The target is the acyl-CoA thioester hydrolase YbgC from Planctomycetota.

Target sequence: MLTGEIQIRVRYAETDRMGLLHHANYLVYFEQARTELLRGRHASYKELEDQGYFLVVAKAEVKFKNPAHYDDVLTIRTTVTRTSAVRLEHKYEVFRDGVLITEGATTLACVGRDGKLREMPQWLSETK

Starting minibinder sequence: GPLSDEEYERIYEEALEDFAASLERNPEDFDGGDVDILLFVLGSRLRLRRYAEFAAELPRRDLAGLSGAELRRLFEEYAPRMVEAARAQ

Predicted complex (target, then binder):
């Protein structure tokens, strides 16, 4: 399975009054992580979008195990878990100092500019 | 304003035709998660406000055992009901 890692340092602006990372920021981190995973394949969402392929999030889930705080360095491991001609699924594992603190999953659908379902290019749909 | 009756019918027909063609091109590539995606995209095109009601009904299972014909029947079971719900909005 295609997998990759990035590191993100939690910024002060991403935390609440208790110094804890706001839950919503995980979705932003997951987007960054899967974007960089694709970039590691020498491709980009911009290039896909220029060609008329849009990956929209149809489902997202997050399971919080331990909190993250301002200035923590998080490692986000992203794995492509399922592909089809029209669907791309990822799982995300978030580590702090080697300890799993959060996990997530997203399901993306490929559509065209008109919002109609569109088959992804084969190089993307064959990613395993 | 809501879509016309003709637009609702066209959207359904296009979605079914597109799915059937994609199944033919990729006969072993699809499972129930893809039917989920098809219905999600269809709901968006229909401007369906209460898609979650249909999402809760669709079985979420490992579809290694479902044929393309069975997947098509799942789509044909739910999609007309979504069109009816969208028309009623």
């Amino acid at each position: 399975m295609l997998t990759g890692e990035i590191q993100i340092r939690v910024r002060y602006a991403e935390t609440d009054r208790m110094g804890l990372l706001h839950h919503a920021n995980y979705l932003v981190y997951f987007e960054q992580a899967r974007t960089e995973l694709l970039r590691g394949r020498h491709a980009s969402y911009k290039e896909l979008e220029d060609q008329g392929y849009f990956l929209v999030v149809a489902k997202a889930e997050v399971k919080f195990k331990n909190p993250a705080h301002y200035d923590d360095v998080l490692t986000i491991r992203t794995t492509v878990t399922r592909t089809s001609a029209v669907r791309l699924e990822h799982k995300y594992e978030v580590f702090r100092d080697g300890v799993l603190i959060t996990e997530g999953a997203t399901t993306l659908a490929c559509v065209g500019r008109d919002g109609k379902l569109r088959e992804m290019p084969q190089w993307l749909s064959e990613t395993k | 304003g809501p879509l016309s009756d003709e637009e609702y019918e066209r959207i359904y027909e296009e979605a079914l035709e597109d799915f059937a063609a994609s199944l033919e091109r990729n006969p072993e590539d699809f499972d129930g998660g893809d039917v989920d995606i098809l219905l999600f995209v269809l709901g968006s095109r229909l401007r369906l406000r209460r898609y979650a009601e249909f999402a809760a009904e669709l079985p979420r299972r490992d579809l290694a055992g479902l044929s393309g014909a069975e997947l098509r029947r799942l789509f044909e079971e739910y999609a007309p009901r979504m069109v009816e719900a969208a028309r009623a909005q």

All structures and outcomes here are computed predictions, not measurements, and real binding may differ.

## Design 1: D34Y

Q: What does D34Y, in the binder's second helix, do?

A: Computed binding is about level, so the starting design remains the parent. Asp34 forms salt bridges with target Arg82 and Arg87 and a hydrogen bond with Ser84, whereas tyrosine rests against target Val86 and Leu117. Binder Asp29 makes new bonds to those three polar partners, perhaps compensating, although binder Glu14 and Ser22 lose polar contacts.

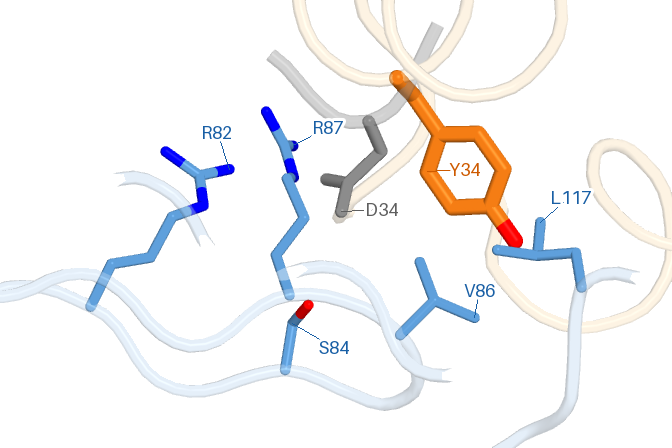
D34Y, with the old side chain gray, the new one orange, and target Arg82, Ser84, Val86, Arg87 and Leu117 blue. Throughout, dashed lines are the polar contacts of just the one model drawn; a bond that most other predictions lack is treated as absent in the text.

## Design 2: P59D

Q: How does P59D, in the binder's third helix, fare?

A: The modelled interface improves, and this design becomes the parent. Proline has no lasting target contact, while aspartate pairs with target Lys59, as binder Asp36 now does too. The benefit could come from charge pairing or from relieving the helix of a proline.

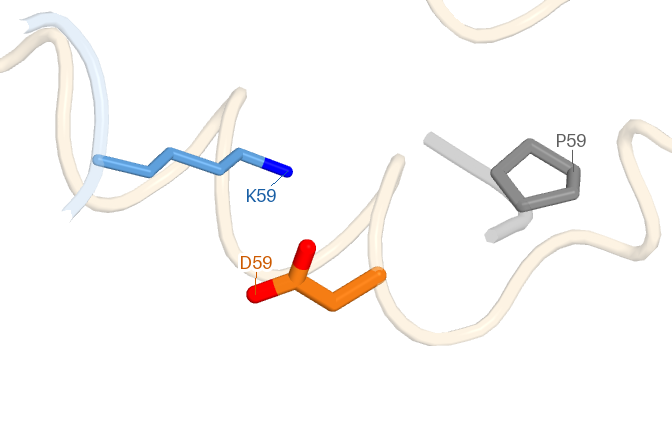
P59D beside target Lys59, with the old binder laid onto the new pose.

## Design 3: R45K

Q: What follows from R45K in the binder's second helix?

A: This design is expected to be a far weaker binder and is dropped. Arg45 lies against target Gly115 and Lys116; with lysine, the binder cannot be placed reliably. Both side chains are positive, so arginine's reach or flat guanidinium group probably matters.

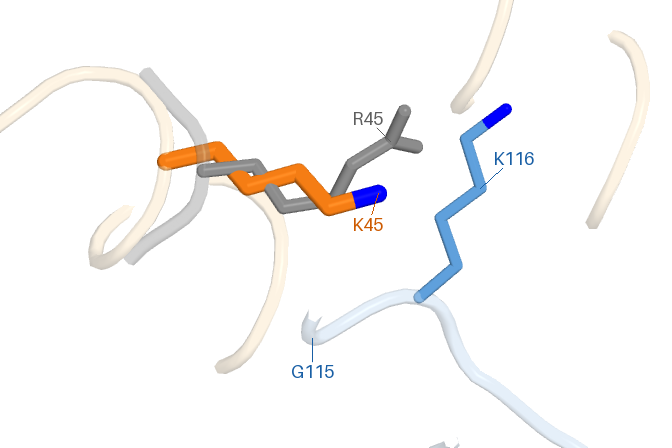
R45K with target Gly115 and Lys116.

## Design 4: D31Q

Q: What happens with D31Q, in the loop between the binder's first two helices?

A: Little changes by the score, and the parent stays. Glutamine gives up the aspartate's salt bridges to target Arg82 and Arg87. Neighbors may cover the loss: the backbone of binder Gly32 bonds to Arg82, and binder Asp36 switches from target Lys59 to Arg87.

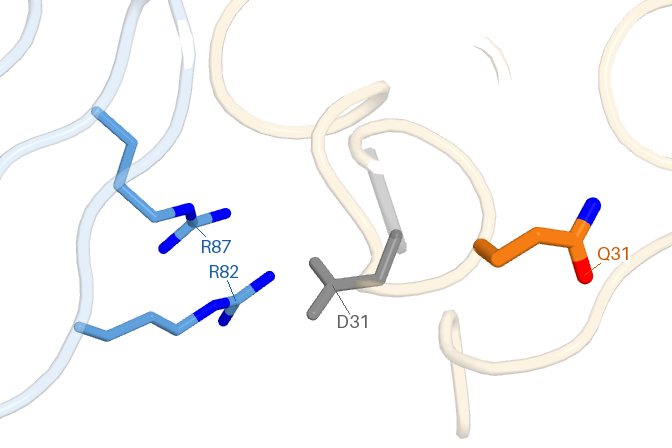
D31Q with target Arg82 and Arg87.

## Design 5: F40I

Q: How does F40I, in the binder's second helix, compare with the parent?

A: The two are roughly tied, and phenylalanine is kept. Isoleucine preserves the contact with target Ala58 and also touches target Lys59, which loses its salt bridge to binder Asp59. These changes may offset each other.

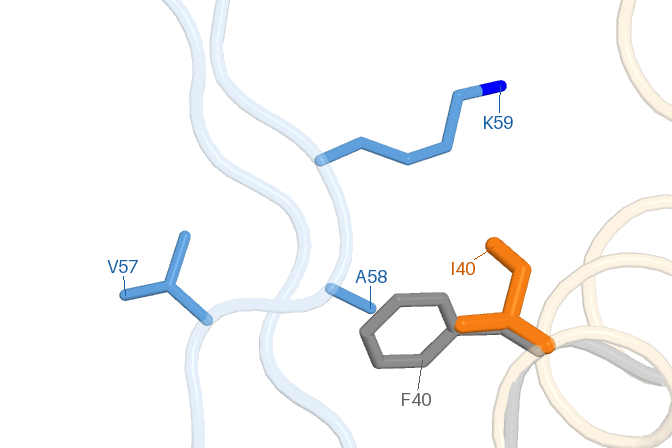
F40I with target Val57, Ala58 and Lys59.

## Design 6: D36E

Q: What comes of lengthening an acid in the binder's second helix with D36E?

A: Computed binding goes up, and the substitution is carried forward. Either acid pairs with target Lys59, but new packing appears elsewhere: binder Asp18, Ile37 and Phe40 meet target Leu117, Val86 and Ala109, respectively. The extra methylene may let the binder settle more snugly.

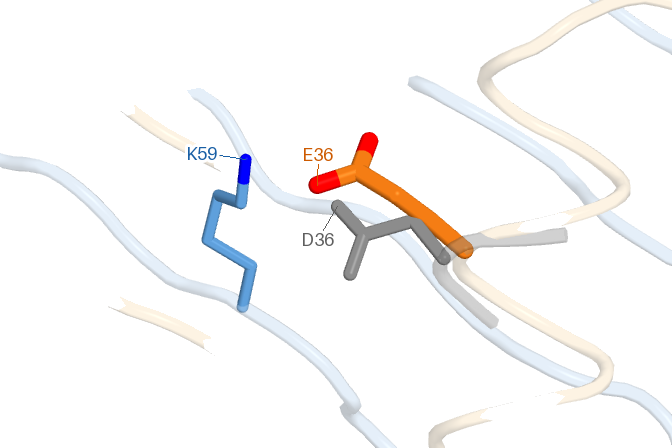
D36E beside target Lys59.

## Design 7: S22V

Q: What is the effect of S22V in the binder's first helix?

A: The design is superior by the score and becomes the parent. Serine only grazes target Val86 and Glu119, while valine packs against both. Its branched, nonpolar side chain plausibly suits the target's valine and the carbon stem of the glutamate.

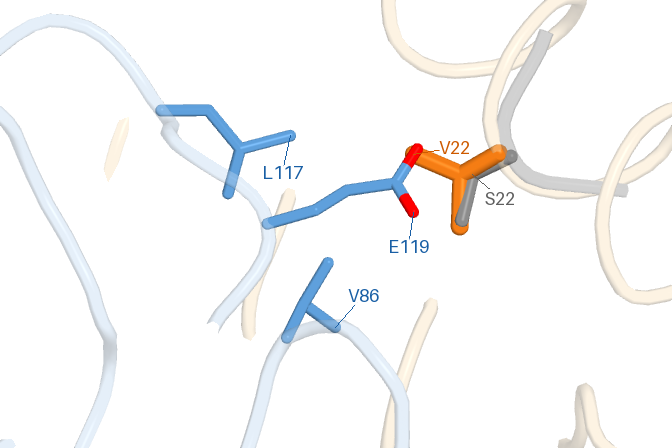
S22V with target Val86, Leu117 and Glu119.

## Design 8: R25G

Q: And R25G, further along that helix?

A: The modelled interface deteriorates, so arginine stays. Glycine removes the salt bridge to target Glu119 and offers no contact in return. Its flexibility may also loosen the helix.

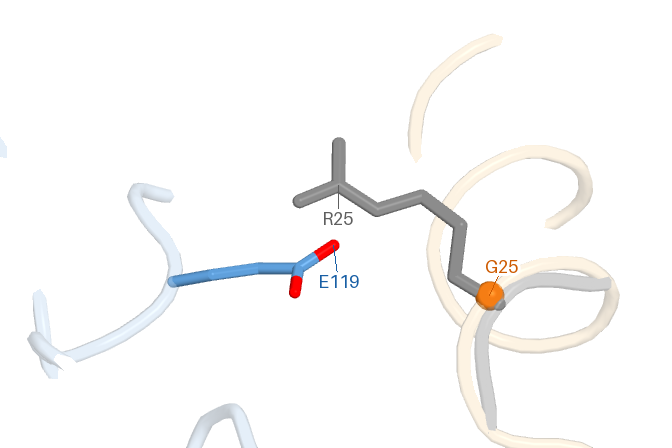
R25G beside target Glu119.

## Design 9: R10V

Q: What does R10V do, early in the binder's first helix?

A: Computed binding hardly moves, and the parent is retained. Arg10 sits near the similarly charged target Lys116, while valine has no persistent partner. Any repulsion relieved appears to be minor.

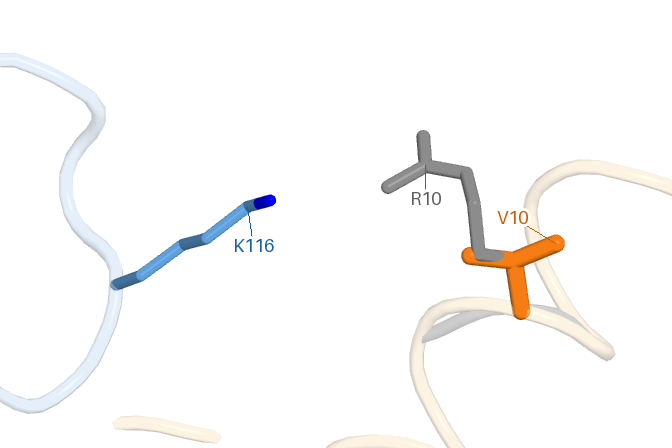
R10V with target Lys116.

## Design 10: I37L

Q: How does I37L, an exchange of isomers in the binder's second helix, turn out?

A: It is far inferior by the score and is discarded. Ile37 nestles against target Val86, Arg87 and Ala109; leucine trades Val86 for Thr107. Binder Asp18 also loses target Leu117, and binder Phe40 loses Ala109, suggesting that the position of the branch affects how the whole binder sits.

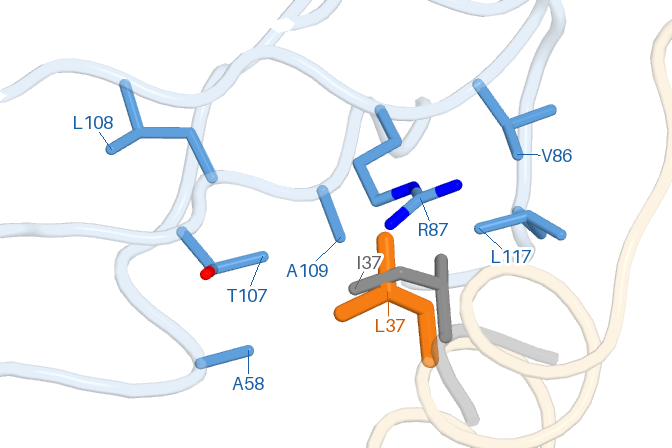
I37L among target residues including Val86, Arg87, Thr107 and Ala109.

## Design 11: D59A

Q: What happens when the binder's third helix takes D59A?

A: The modelled interface is about as good, and Asp59 is kept. Alanine cannot form the salt bridge with target Lys59, so that pair seems dispensable here. The earlier gain at this position may owe more to removing proline.

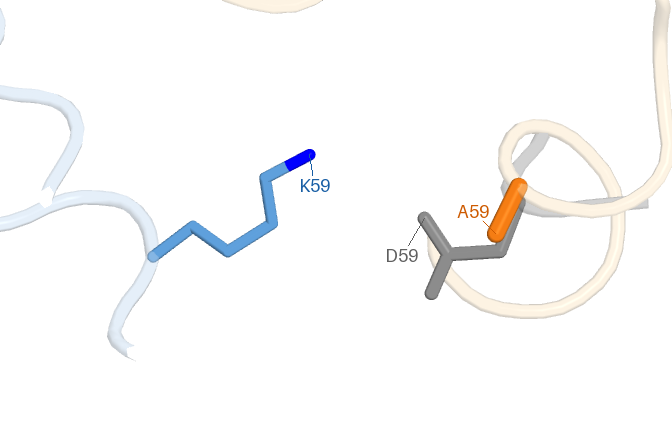
D59A beside target Lys59.

## Design 12: V22Y

Q: What does an aromatic ring bring to the binder's first helix in V22Y?

A: Computed binding goes down sharply, and valine stays. Tyrosine still touches target Val86 but loses Glu119, while binder Asp18 and Arg45 part from target Leu117 and Gly115, respectively. The ring is probably too bulky for this spot.

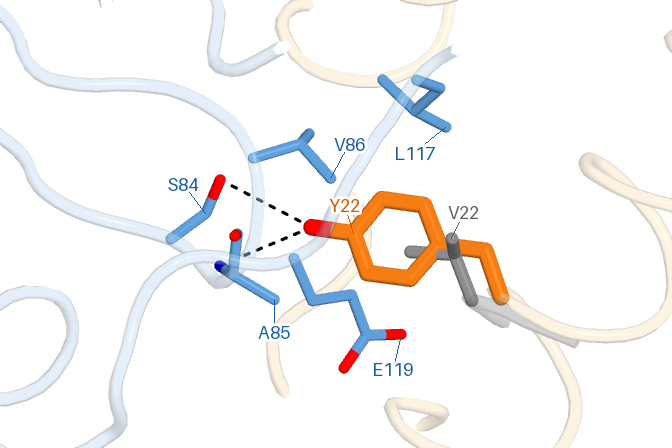
V22Y with target Ser84, Ala85, Val86, Leu117 and Glu119.

## Design 13: F40I

Q: How does F40I fare now that the parent carries Glu36 and Val22?

A: This time the design is expected to be a weaker binder and is set aside. Phe40 now spans target Ala58 and Ala109, but isoleucine reaches only Ala58. Target Lys59 also swaps binder Asp59 for Glu36, and binder Leu38 meets target Val86. The earlier parent had no Phe40 contact with Ala109 to lose, which may explain the difference.

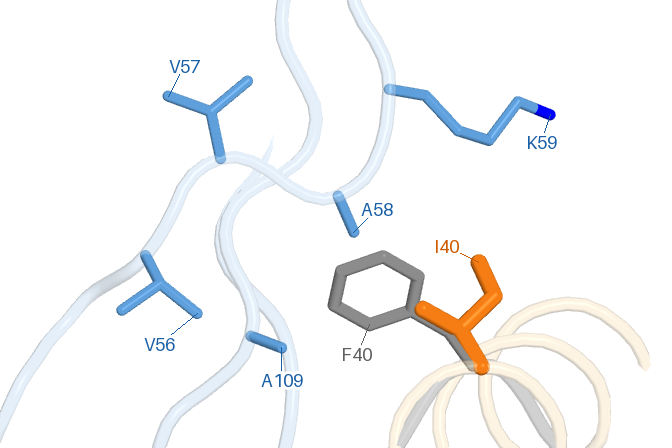
F40I with target Val56, Val57, Ala58, Lys59 and Ala109.

## Design 14: G33W

Q: What about G33W, near the start of the binder's second helix?

A: It is inferior by the score, so glycine remains. Glycine scarcely reaches target Arg87, whereas tryptophan lies against it, and binder Leu38 gains target Val86. These added contacts do not explain the decline.

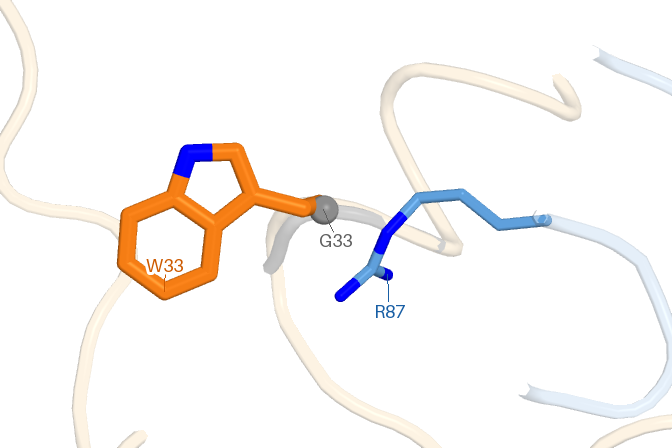
G33W beside target Arg87.

## Design 15: V22A

Q: What results from a smaller side chain in the binder's first helix, V22A?

A: The modelled interface deteriorates greatly, and the parent stands. Like serine before it, alanine only brushes target Val86 and Glu119. Together with the tyrosine result, this suggests a narrow size preference that valine meets.

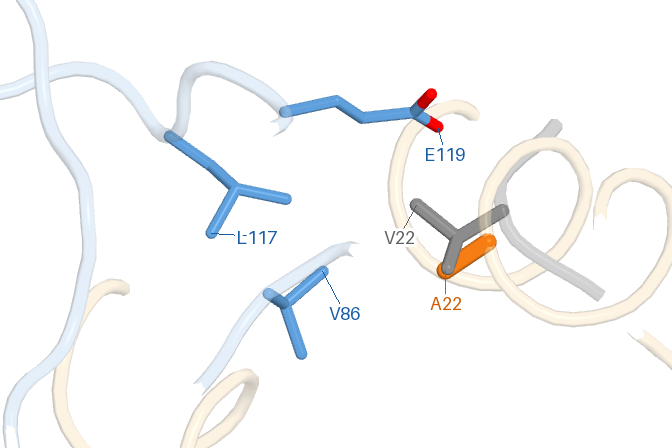
V22A with target Val86, Leu117 and Glu119.

## Design 16: F40V

Q: How does F40V, in the binder's second helix, compare?

A: Computed binding goes down, and the substitution is not kept. Like isoleucine, valine holds target Ala58 but misses Ala109. Spanning both small residues seems to take the ring's reach.

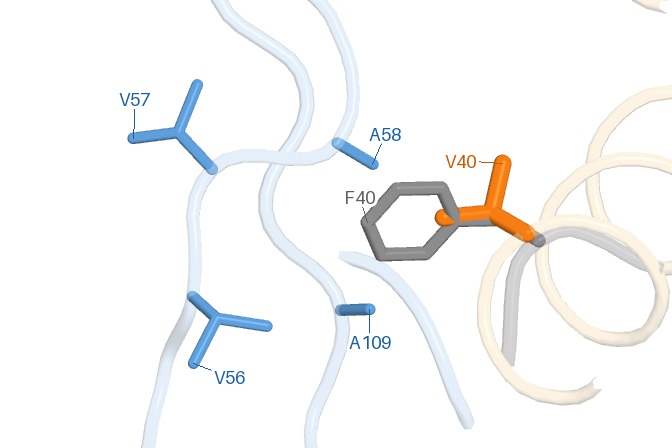
F40V with target Val56, Val57, Ala58 and Ala109.

## Design 17: D34Y

Q: What does D34Y do in the second helix of the current parent?

A: The design is expected to be a much weaker binder and is rejected. Asp34 bonds to target Ser84, pairs with Arg87 and touches Val86, while the tyrosine variant yields no trustworthy placement. Perhaps this parent cannot rearrange around tyrosine as the starting design does.

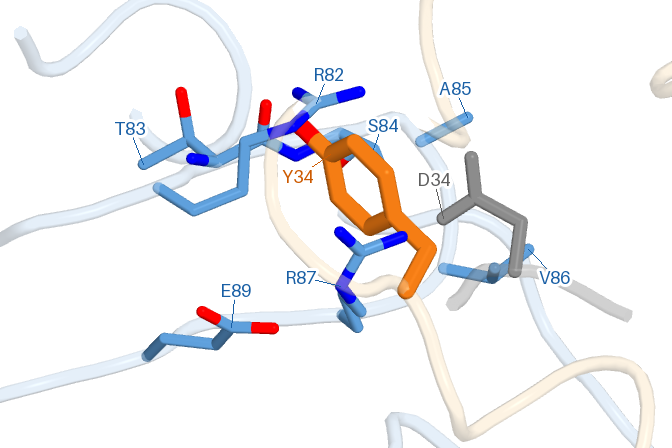
D34Y laid onto the parent's pose, with target residues including Arg82, Ser84, Val86 and Arg87.

## What the predictions favor

The best design combines P59D, D36E and S22V and is expected to be a far stronger binder than the start.

Final sequence: GPLSDEEYERIYEEALEDFAAVLERNPEDFDGGDVEILLFVLGSRLRLRRYAEFAAELDRRDLAGLSGAELRRLFEEYAPRMVEAARAQ

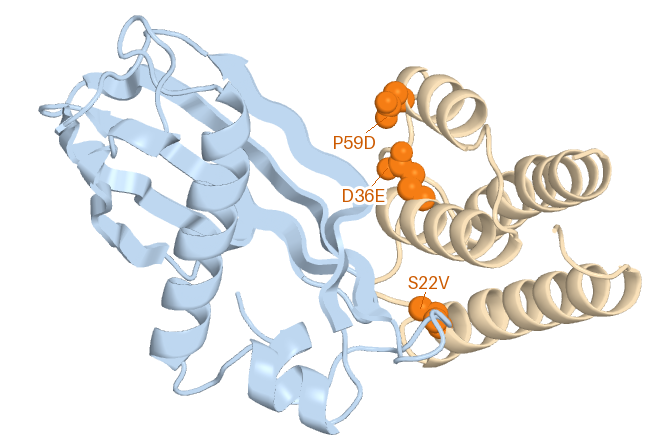
The final complex, with the target pale blue, the binder pale orange and side chains that differ from the start as orange spheres.

The predictions favor closely fitted nonpolar side chains: valine at binder position 22 against target Val86 and Glu119, isoleucine at 37 against Val86, Arg87 and Ala109, and phenylalanine at 40 across Ala58 and Ala109. Binder Leu38 and Val41, never varied, cover target Leu117.

Around this core, they favor binder Arg25 opposite target Glu119, Arg45 against target Gly115 and Lys116, and Asp34 at target Ser84 and Arg87. Glutamate is preferred to aspartate at binder position 36, while the charges at 10, 31 and 59 each appear replaceable.

The binder substitutions to avoid are a tiny or bulky residue at 22, glycine at 25, tryptophan at 33 and, in the best design, tyrosine at 34 or a shorter side chain at 40. Even the conservative I37L and R45K carry large predicted costs, so matching polarity or charge alone is not enough.